The target was a Bet v I/Major latex protein domain-containing protein from the BOP clade of grasses, possibly a single domain of it: MGRAMAVDAAAAVDDGKSSWPEVVGWDGFTAMIKIKADRQDVTIEFHAVGDNVAPDEDDHRVRIFLEHHVVAQTPVVG

The starting binder was a nanobody of 126 residues: QVQLVESGGGLVQAGGSLRLSCAASGRTYIIFVVGWFRQAPGKEREIVGAIDLIDGRTYYADSVRGRVTISRDYAQNTVYLQMNSLKPEDTAVYYCAATNRFDKRLLGRVEGYNYWGQGTQVTVSS

Computed backbone of the complex, before any changes:
């Protein structure tokens, strides 16, 4: 009834995690560590809530918006 | 947003010591790293050293290794550059700089820093 099949590497390409809703409310440093552990290829930028940021996008950047020392918005790649 | 003000520059004899201060104000909770740079007349601005504000690790350029120490005072949002055994070639304008971007590959490069002080002159006479 059927053969053992080779494990197929046709799984969807994993582009890596791009959003961290779970770190909202965390200390900013702790969030940075989590994000770097999940995506070692990104750089972290800290910003205060309400800062103007450059409108560009960068597939290797995660901006963390802080209210003082606490993550106030979901960090995302971009 | 973040303002940096250097102080402590001046004239000192060779072999002497000097401590520079970099006072930070504004939204200082967004900065990761403070670096010290210097620029002698006719030369490019170069790294002296940096401190990672998260873990306290310090990094120094080879040209000053063993003669400088970077430290910080969290309560006063101030970073210090202690310079010992000063030589005439240490004469330069010294700048503190800070970055809100955590990228250790850029710690020794001017383009890694997006907040800058006005500079303080250090002159070492023979």
């Amino acid at each position: 009834m059927g053969r053992a099949m080779a494990v197929d590497a046709a799984a969807a390409v994993d582009d890596g995690k791009s959003s961290w809703p779970e770190v909202v409310g965390w200390d900013g440093f702790t969030a940075m560590i989590k994000i770097k552990a999940d995506r070692q290829d990104v750089t972290i930028e800290f910003h205060a809530v309400g800062d103007n940021v450059a409108p560009d996008e960068d597939d290797h950047r995660v901006r963390i918006f802080l209210e003082h020392h606490v993550v106030a918005q979901t960090p995302v790649v971009g | 947003q973040v303002q940096l003000v250097e102080s402590g520059g001046g004239l000192v004899q060779a072999g002497g010591s000097l401590r520079l201060s970099c006072a930070a104000s504004g939204r200082t909770y967004i900065i990761f790293v403070v670096g010290w740079f210097r620029q002698a007349p006719g030369k490019e601005r170069e790294i002296v050293g940096a401190i990672d504000l998260i873990d306290g690790r310090t990094y120094y350029a080879d040209s000053v290794r063993g003669r400088v120490t970077i430290s910080r005072d969290y309560a006063q949002n101030t970073v210090y550059l202690q310079m010992n055994s000063l030589k005439p070639e240490d004469t330069a304008v010294y700048y503190c700089a800070a970055t809100n971007r955590f990228d250790k590959r850029l710690l020794g490069r001017v383009e890694g820093y997006n907040y800058w002080g006005q500079g303080t002159q250090v002159t070492v006479s023979s």

The site comprised the target's helical residues Phe29, Met32, Ile33 and Lys36, its strand residues Thr43 to Ala48 and Leu66, and its loop residues Asp51, His68 and His69. The nanobody reached it with all three binding loops, CDR1, CDR2 and CDR3. Numbering runs sequentially along each chain and follows no antibody scheme. All structures and outcomes here were predicted by computation, and none was measured. Each design was built on and compared with the best so far, the current lead, which at first was the starting nanobody.

The first design, p.Tyr29Leu in CDR1, ranked far worse. The binder's tyrosine had rested against the target's Ala48, Leu66, His68 and His69, whereas the leucine variant could not be placed on the target with confidence. Leucine is hydrophobic too, but it probably lacked the reach and flat surface needed to span this patch.

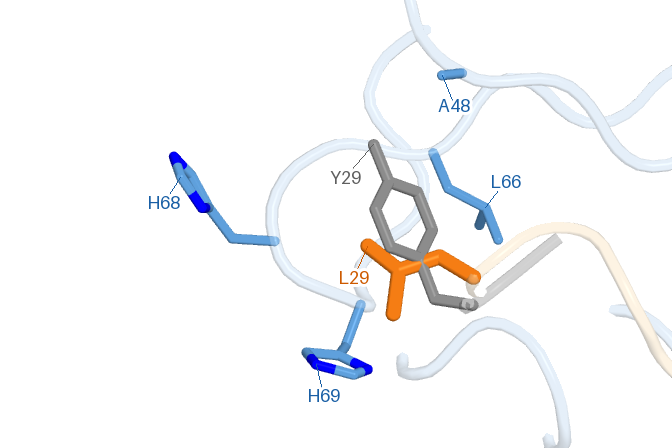
The change p.Tyr29Leu beside target Ala48, Leu66, His68 and His69, with the old side chain gray, the new one orange and target residues blue. Here and below, any dashes link polar atoms that lie close in one sampled model; the text goes by what most predictions agree on, which may be fewer bonds.

In CDR3, p.Phe102Glu was predicted to improve binding. The phenylalanine had touched target Met32 and shared a backbone hydrogen bond with target Ile44. Glutamate preserved both, and also lay against target Lys36 and formed a salt bridge with it. Pairing with that positive charge plausibly explained the gain, and this design became the current lead.

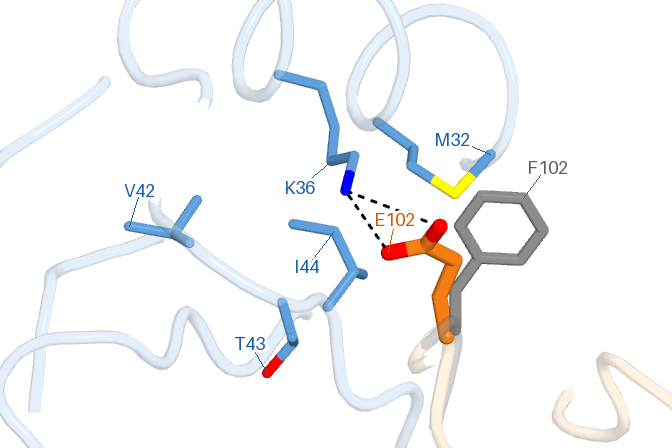
The change p.Phe102Glu near target Met32, Lys36 and Ile44.

Next door, p.Arg101Trp brought a large predicted loss. Both side chains lay against target Glu45, but with tryptophan present the binder's Glu102 lost its packing against target Lys36. A flexible, positive arginine probably suited the acidic neighbour better than a bulky neutral ring, although no salt bridge to Glu45 had been seen.

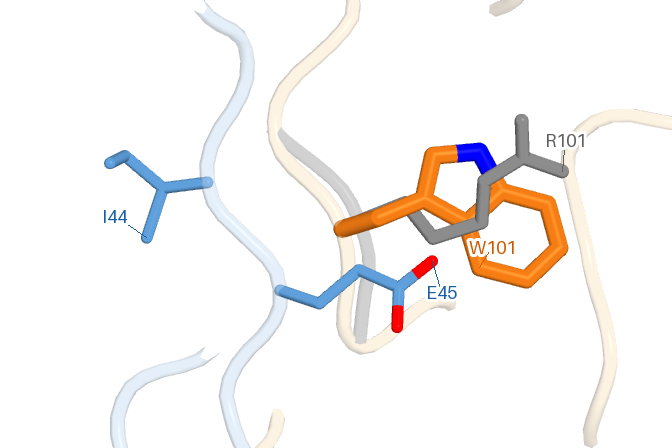
The change p.Arg101Trp beside target Ile44 and Glu45.

With p.Phe32Ile in CDR1, the design ranked better and took over as the current lead. The binder's phenylalanine had contacted target Met32 and Phe46, while isoleucine contacted only Phe46. The contacts alone did not explain the gain, though a smaller hydrophobic side chain may have fitted more easily between helix and strand.

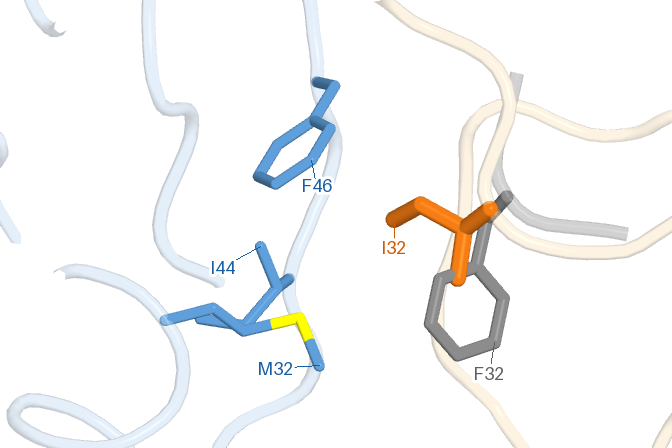
The change p.Phe32Ile among target Met32, Ile44 and Phe46.

A design combining p.Arg27Lys and p.Tyr29Leu in CDR1 with p.Ile54Met in CDR2 ranked far worse. Lysine retained arginine's contact with target Ala48 and its salt bridge to Asp51, and methionine, like isoleucine, lay on target Phe29 and Met32. The binder's Leu29, however, reached only target Leu66. Given its earlier result, it was the likeliest cause, but the three effects could not be separated.

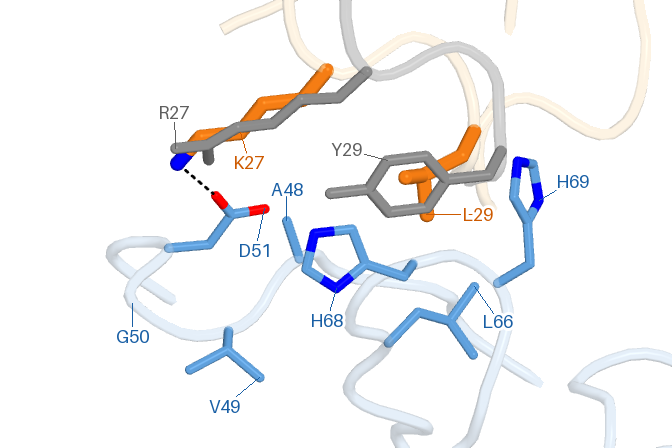
The changes p.Tyr29Leu and p.Arg27Lys near target Ala48, Asp51, Leu66, His68 and His69.

For p.Asn100Leu in CDR3, the predicted effect was strongly negative. Asparagine had gripped the backbone of target Phe46 through both its own backbone and its side chain, and the variant had no reliable binding arrangement. Leucine is similar in size but has no amide, which suggested that the side-chain hydrogen bond helped hold CDR3 against the strand.

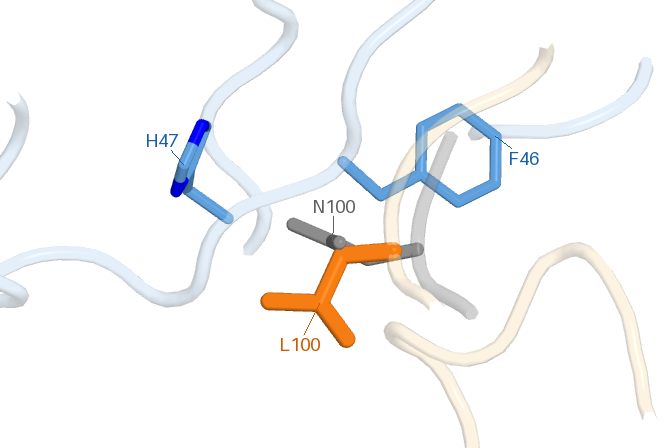
The change p.Asn100Leu beside target Phe46 and His47.

Together, p.Tyr29Lys, p.Leu53Ile and p.Glu102Ser, one in each loop, gave a large predicted loss. In the current lead, the binder's Tyr29 covered its patch, Leu53 only grazed target Phe29, and Glu102 paired with target Lys36. The variant's position was too uncertain to read contacts from. Removing both the ring and the charge may have mattered, but no single change could be blamed.

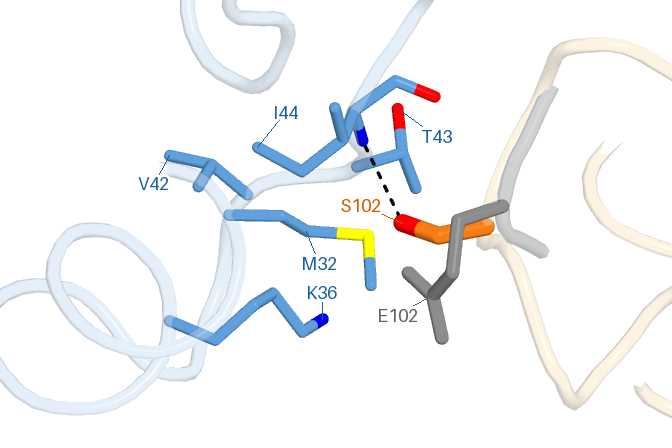
The change p.Glu102Ser near target Met32, Lys36 and Ile44.

The CDR2 change p.Ile54Phe produced a predicted gain and was carried forward. Phenylalanine met the same target residues as isoleucine, Phe29 and Met32, and the binder's Ile32 now touched target Phe29 as well. The broader aromatic ring probably covered this hydrophobic face of the helix more fully.

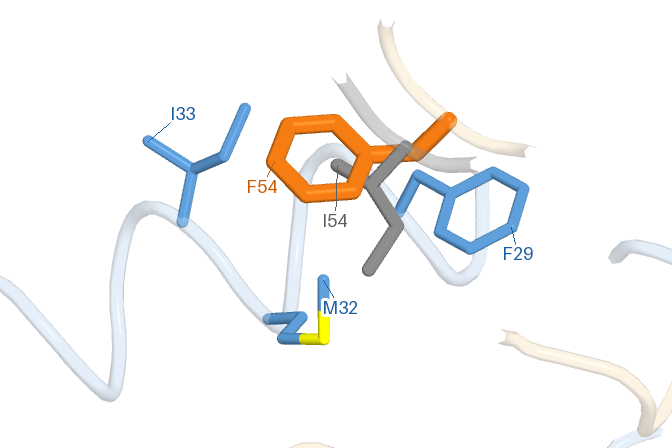
The change p.Ile54Phe against target Phe29, Met32 and Ile33.

After p.Lys104Gly in CDR3, the ranking was about the same, and the current lead stayed. Neither lysine nor glycine made lasting contact with the target, although the binder's Ile32 picked up a contact with target Met32. The lysine side chain appeared to contribute little to the interface.

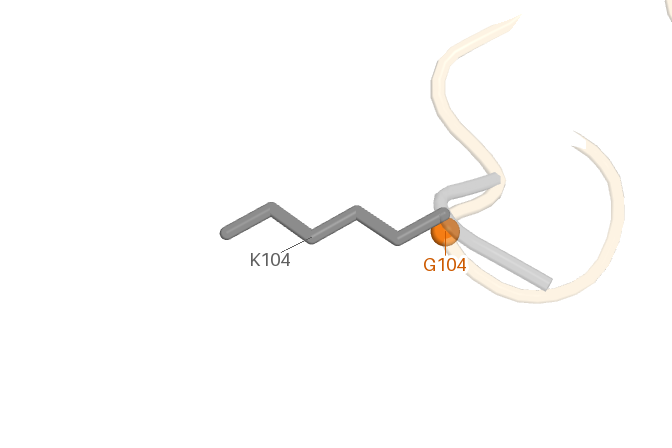
The change p.Lys104Gly, with no target residue close enough to be drawn.

Made alone on the current lead, p.Tyr29Leu was predicted to impair binding severely. Leucine held on to target Leu66 but gave up Ala48, His68 and His69. Elsewhere, the binder's Arg27 gained packing on target Asp51, and its Ile32 lost touch with target Phe29. The improvements accumulated so far evidently could not compensate for the missing ring.

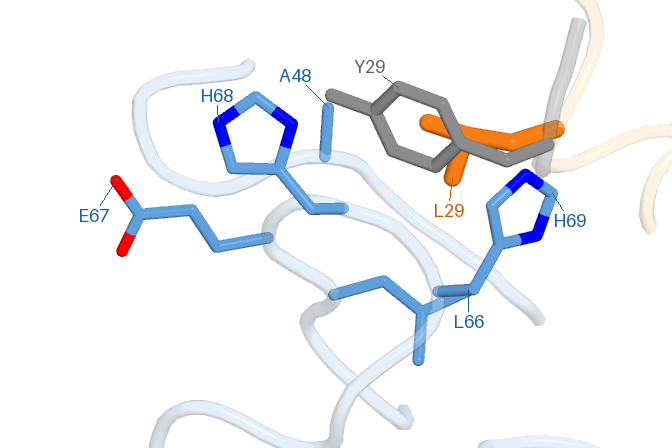
The change p.Tyr29Leu near target Ala48, Leu66, His68 and His69.

The CDR1 change p.Ile30Glu ranked far worse. Isoleucine had lain along target Phe46, His47 and Ala48, and with glutamate no dependable pose emerged. Pressing a carboxylate onto this largely nonpolar stretch would cost it its surrounding water, and the nearby target Asp51 may have repelled it too.

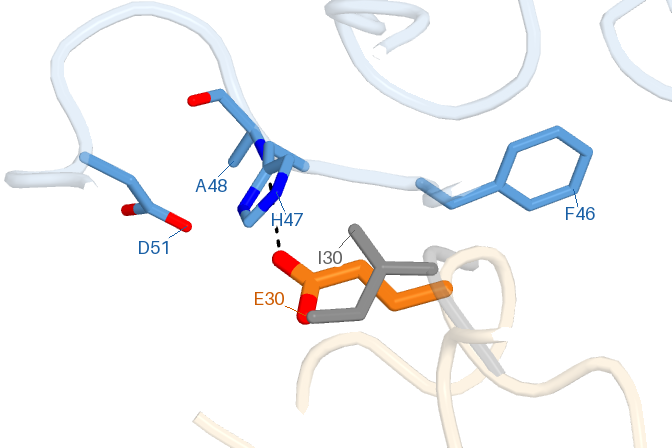
The change p.Ile30Glu near target Phe46, His47, Ala48 and Asp51.

At the same position, p.Ile30Pro ranked worse. Proline touched the same target residues as isoleucine, while the binder's Arg27 gained a hydrogen bond to the backbone of target Val49 and its Tyr29 reached target Glu67. These additions did not account for a loss. Proline may have filled the space less well or constrained the loop unfavorably.

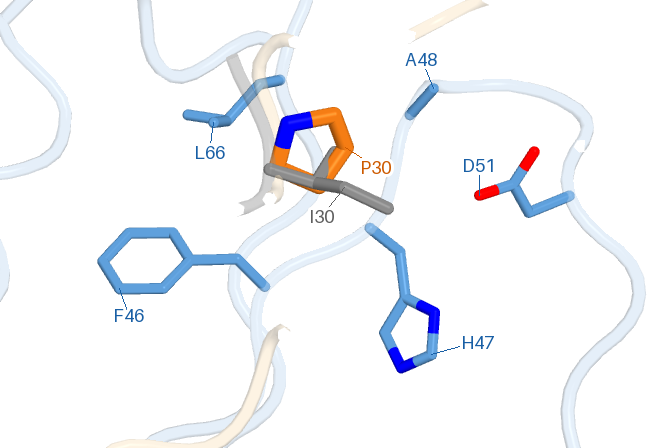
The change p.Ile30Pro along target Phe46, His47 and Ala48.

Combining p.Tyr29Leu, p.Asn100Leu and p.Asp103Asn led to a large predicted loss. The current lead had used Tyr29 on the patch around target Leu66, Asn100 on target Phe46 and Asp103 on target Thr43, but the variant could not be positioned reliably. Each leucine change had been very costly alone, so the result said little about Asn103.

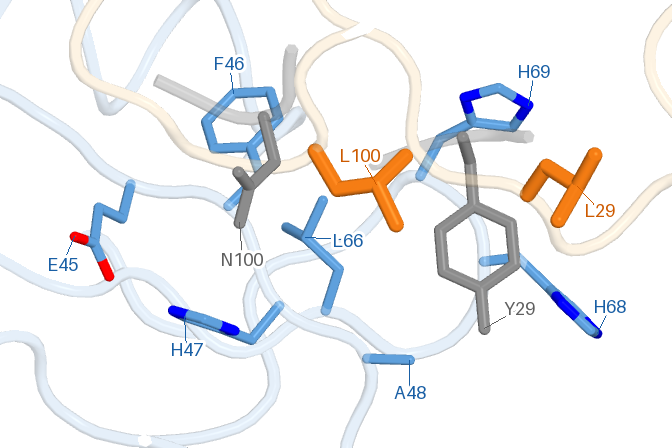
The changes p.Tyr29Leu and p.Asn100Leu, laid onto the earlier design's pose, near target Phe46, Ala48, Leu66, His68 and His69.

A design with p.Val33Thr and p.Val34Met in CDR1 and p.Glu102Phe in CDR3 ranked better, and all three changes passed into the current lead. Binder positions 33 and 34 had no persistent target contact before or after. The restored Phe102 gave up the salt bridge but lay against target Met32, Lys36 and Ile44, keeping the backbone hydrogen bond to Ile44. The binder's Ile32 also traded target Phe29 for Met32.

Glutamate had earlier outranked phenylalanine at position 102, so the preference may have depended on the surrounding residues. Alternatively, the other two changes may have helped indirectly by shaping the nanobody. No design isolated their contributions, but the salt bridge was evidently dispensable in this setting.

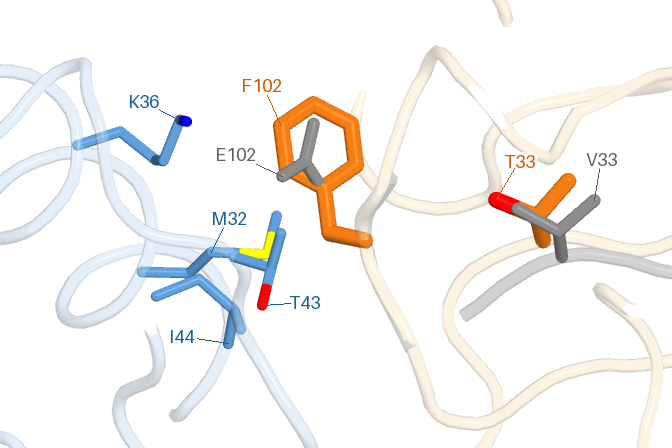
The changes p.Glu102Phe and p.Val33Thr, with target Met32, Lys36, Thr43 and Ile44.

The predicted effect of p.Ile30Thr, p.Asn100Tyr and p.Asp103Arg together was negative. Threonine kept isoleucine's partners, and arginine still touched target Thr43. Tyrosine spread over target Glu45, Phe46 and His47 and kept the backbone pairing with Phe46, but lost asparagine's side-chain hydrogen bond. The binder's Phe102 also lost its packing on target Ile44. The missing hydrogen bond and a more polar position 30 were both plausible causes.

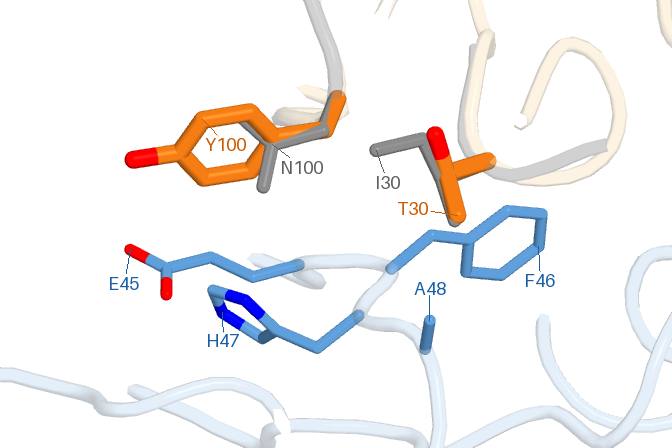
The changes p.Asn100Tyr and p.Ile30Thr along target Glu45, Phe46, His47 and Ala48.

On its own, p.Tyr29Lys was predicted to impair binding. Lysine reached target His69 but left Ala48, Leu66 and His68 uncovered. Leucine had at best kept only Leu66, so each substitute managed just part of what tyrosine did. This suggested that the patch needed the breadth of a ring.

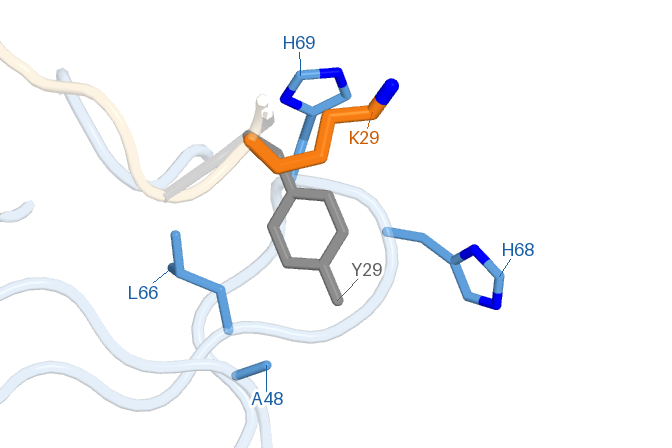
The change p.Tyr29Lys beside target Ala48, Leu66, His68 and His69.

In CDR3, p.Asp103Pro made no appreciable difference to the ranking and was not kept. Aspartate had rested on target Thr43, whereas proline touched target Lys36, and the binder's Phe102 no longer packed against target Ile44. The loop seemed to tolerate both the lost charge and the stiffer backbone.

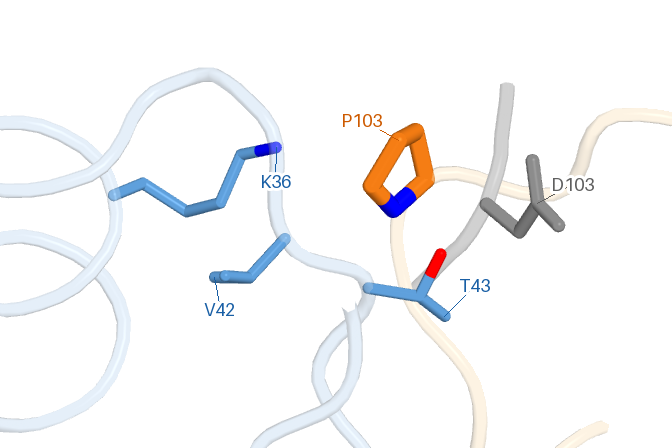
The change p.Asp103Pro near target Lys36, Val42 and Thr43.

With p.Asp103Gly, the design ranked about level with the current lead, which remained in place. Glycine scarcely reached target Thr43, and the binder's Phe102 again lost its packing on target Ile44. Since both rigid proline and flexible glycine were tolerated, the aspartate's contact was probably peripheral.

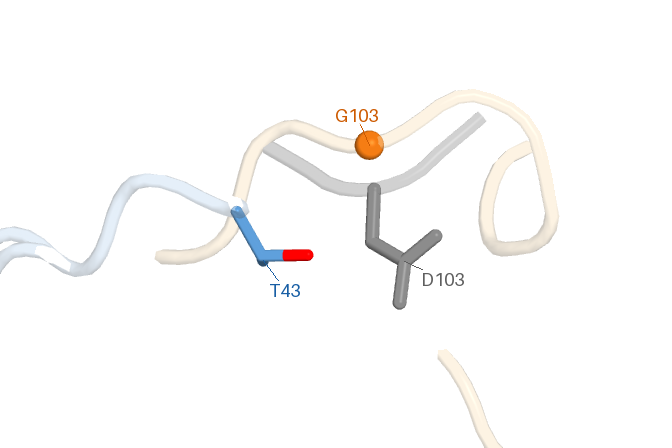
The change p.Asp103Gly beside target Thr43.

The best design overall carried p.Phe32Ile, p.Val33Thr, p.Val34Met and p.Ile54Phe, with position 102 back at its original phenylalanine. It ranked far better than the starting nanobody, and its interface was predicted with confidence. Its sequence was: QVQLVESGGGLVQAGGSLRLSCAASGRTYIIITMGWFRQAPGKEREIVGAIDLFDGRTYYADSVRGRVTISRDYAQNTVYLQMNSLKPEDTAVYYCAATNRFDKRLLGRVEGYNYWGQGTQVTVSS

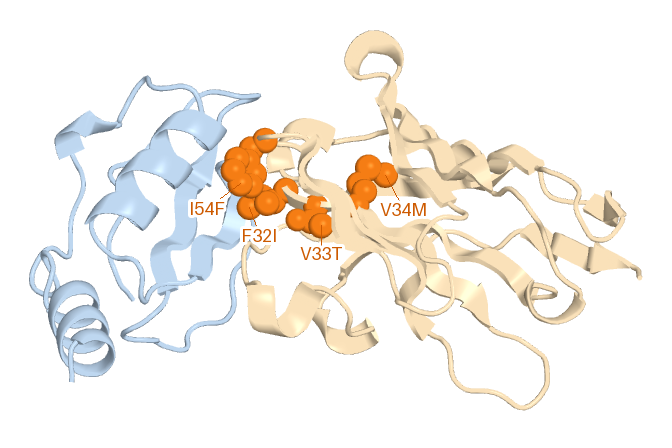
The whole final complex, with the target pale blue, the binder pale orange and side chains that differ from the start as orange spheres.

Along the target's strand and neighbouring loops, the predictions favored keeping the starting chemistry. That meant a broad aromatic Tyr29 on the binder over target Ala48, Leu66, His68 and His69, and a branched hydrophobic Ile30 along target Phe46 to Ala48. It also meant Asn100 hydrogen bonding to the backbone of target Phe46, and a positive Arg101 beside target Glu45. The binder's Arg27 formed a salt bridge with target Asp51, though its value was never tested alone.

Toward the helix, the predictions favored an aromatic Phe54 on target Phe29 and Met32, and a compact hydrophobic Ile32 against target Met32 and Phe46. Binder position 102 could offer either a glutamate to target Lys36 or, in the company of Thr33 and Met34, a phenylalanine, with the backbone hydrogen bond to target Ile44 present in both cases. Binder positions 103 and 104 appeared tolerant. The changes to avoid, by these predictions, were leucine or lysine at binder position 29, glutamate or proline at 30, loss of the side-chain amide at 100, and tryptophan at 101.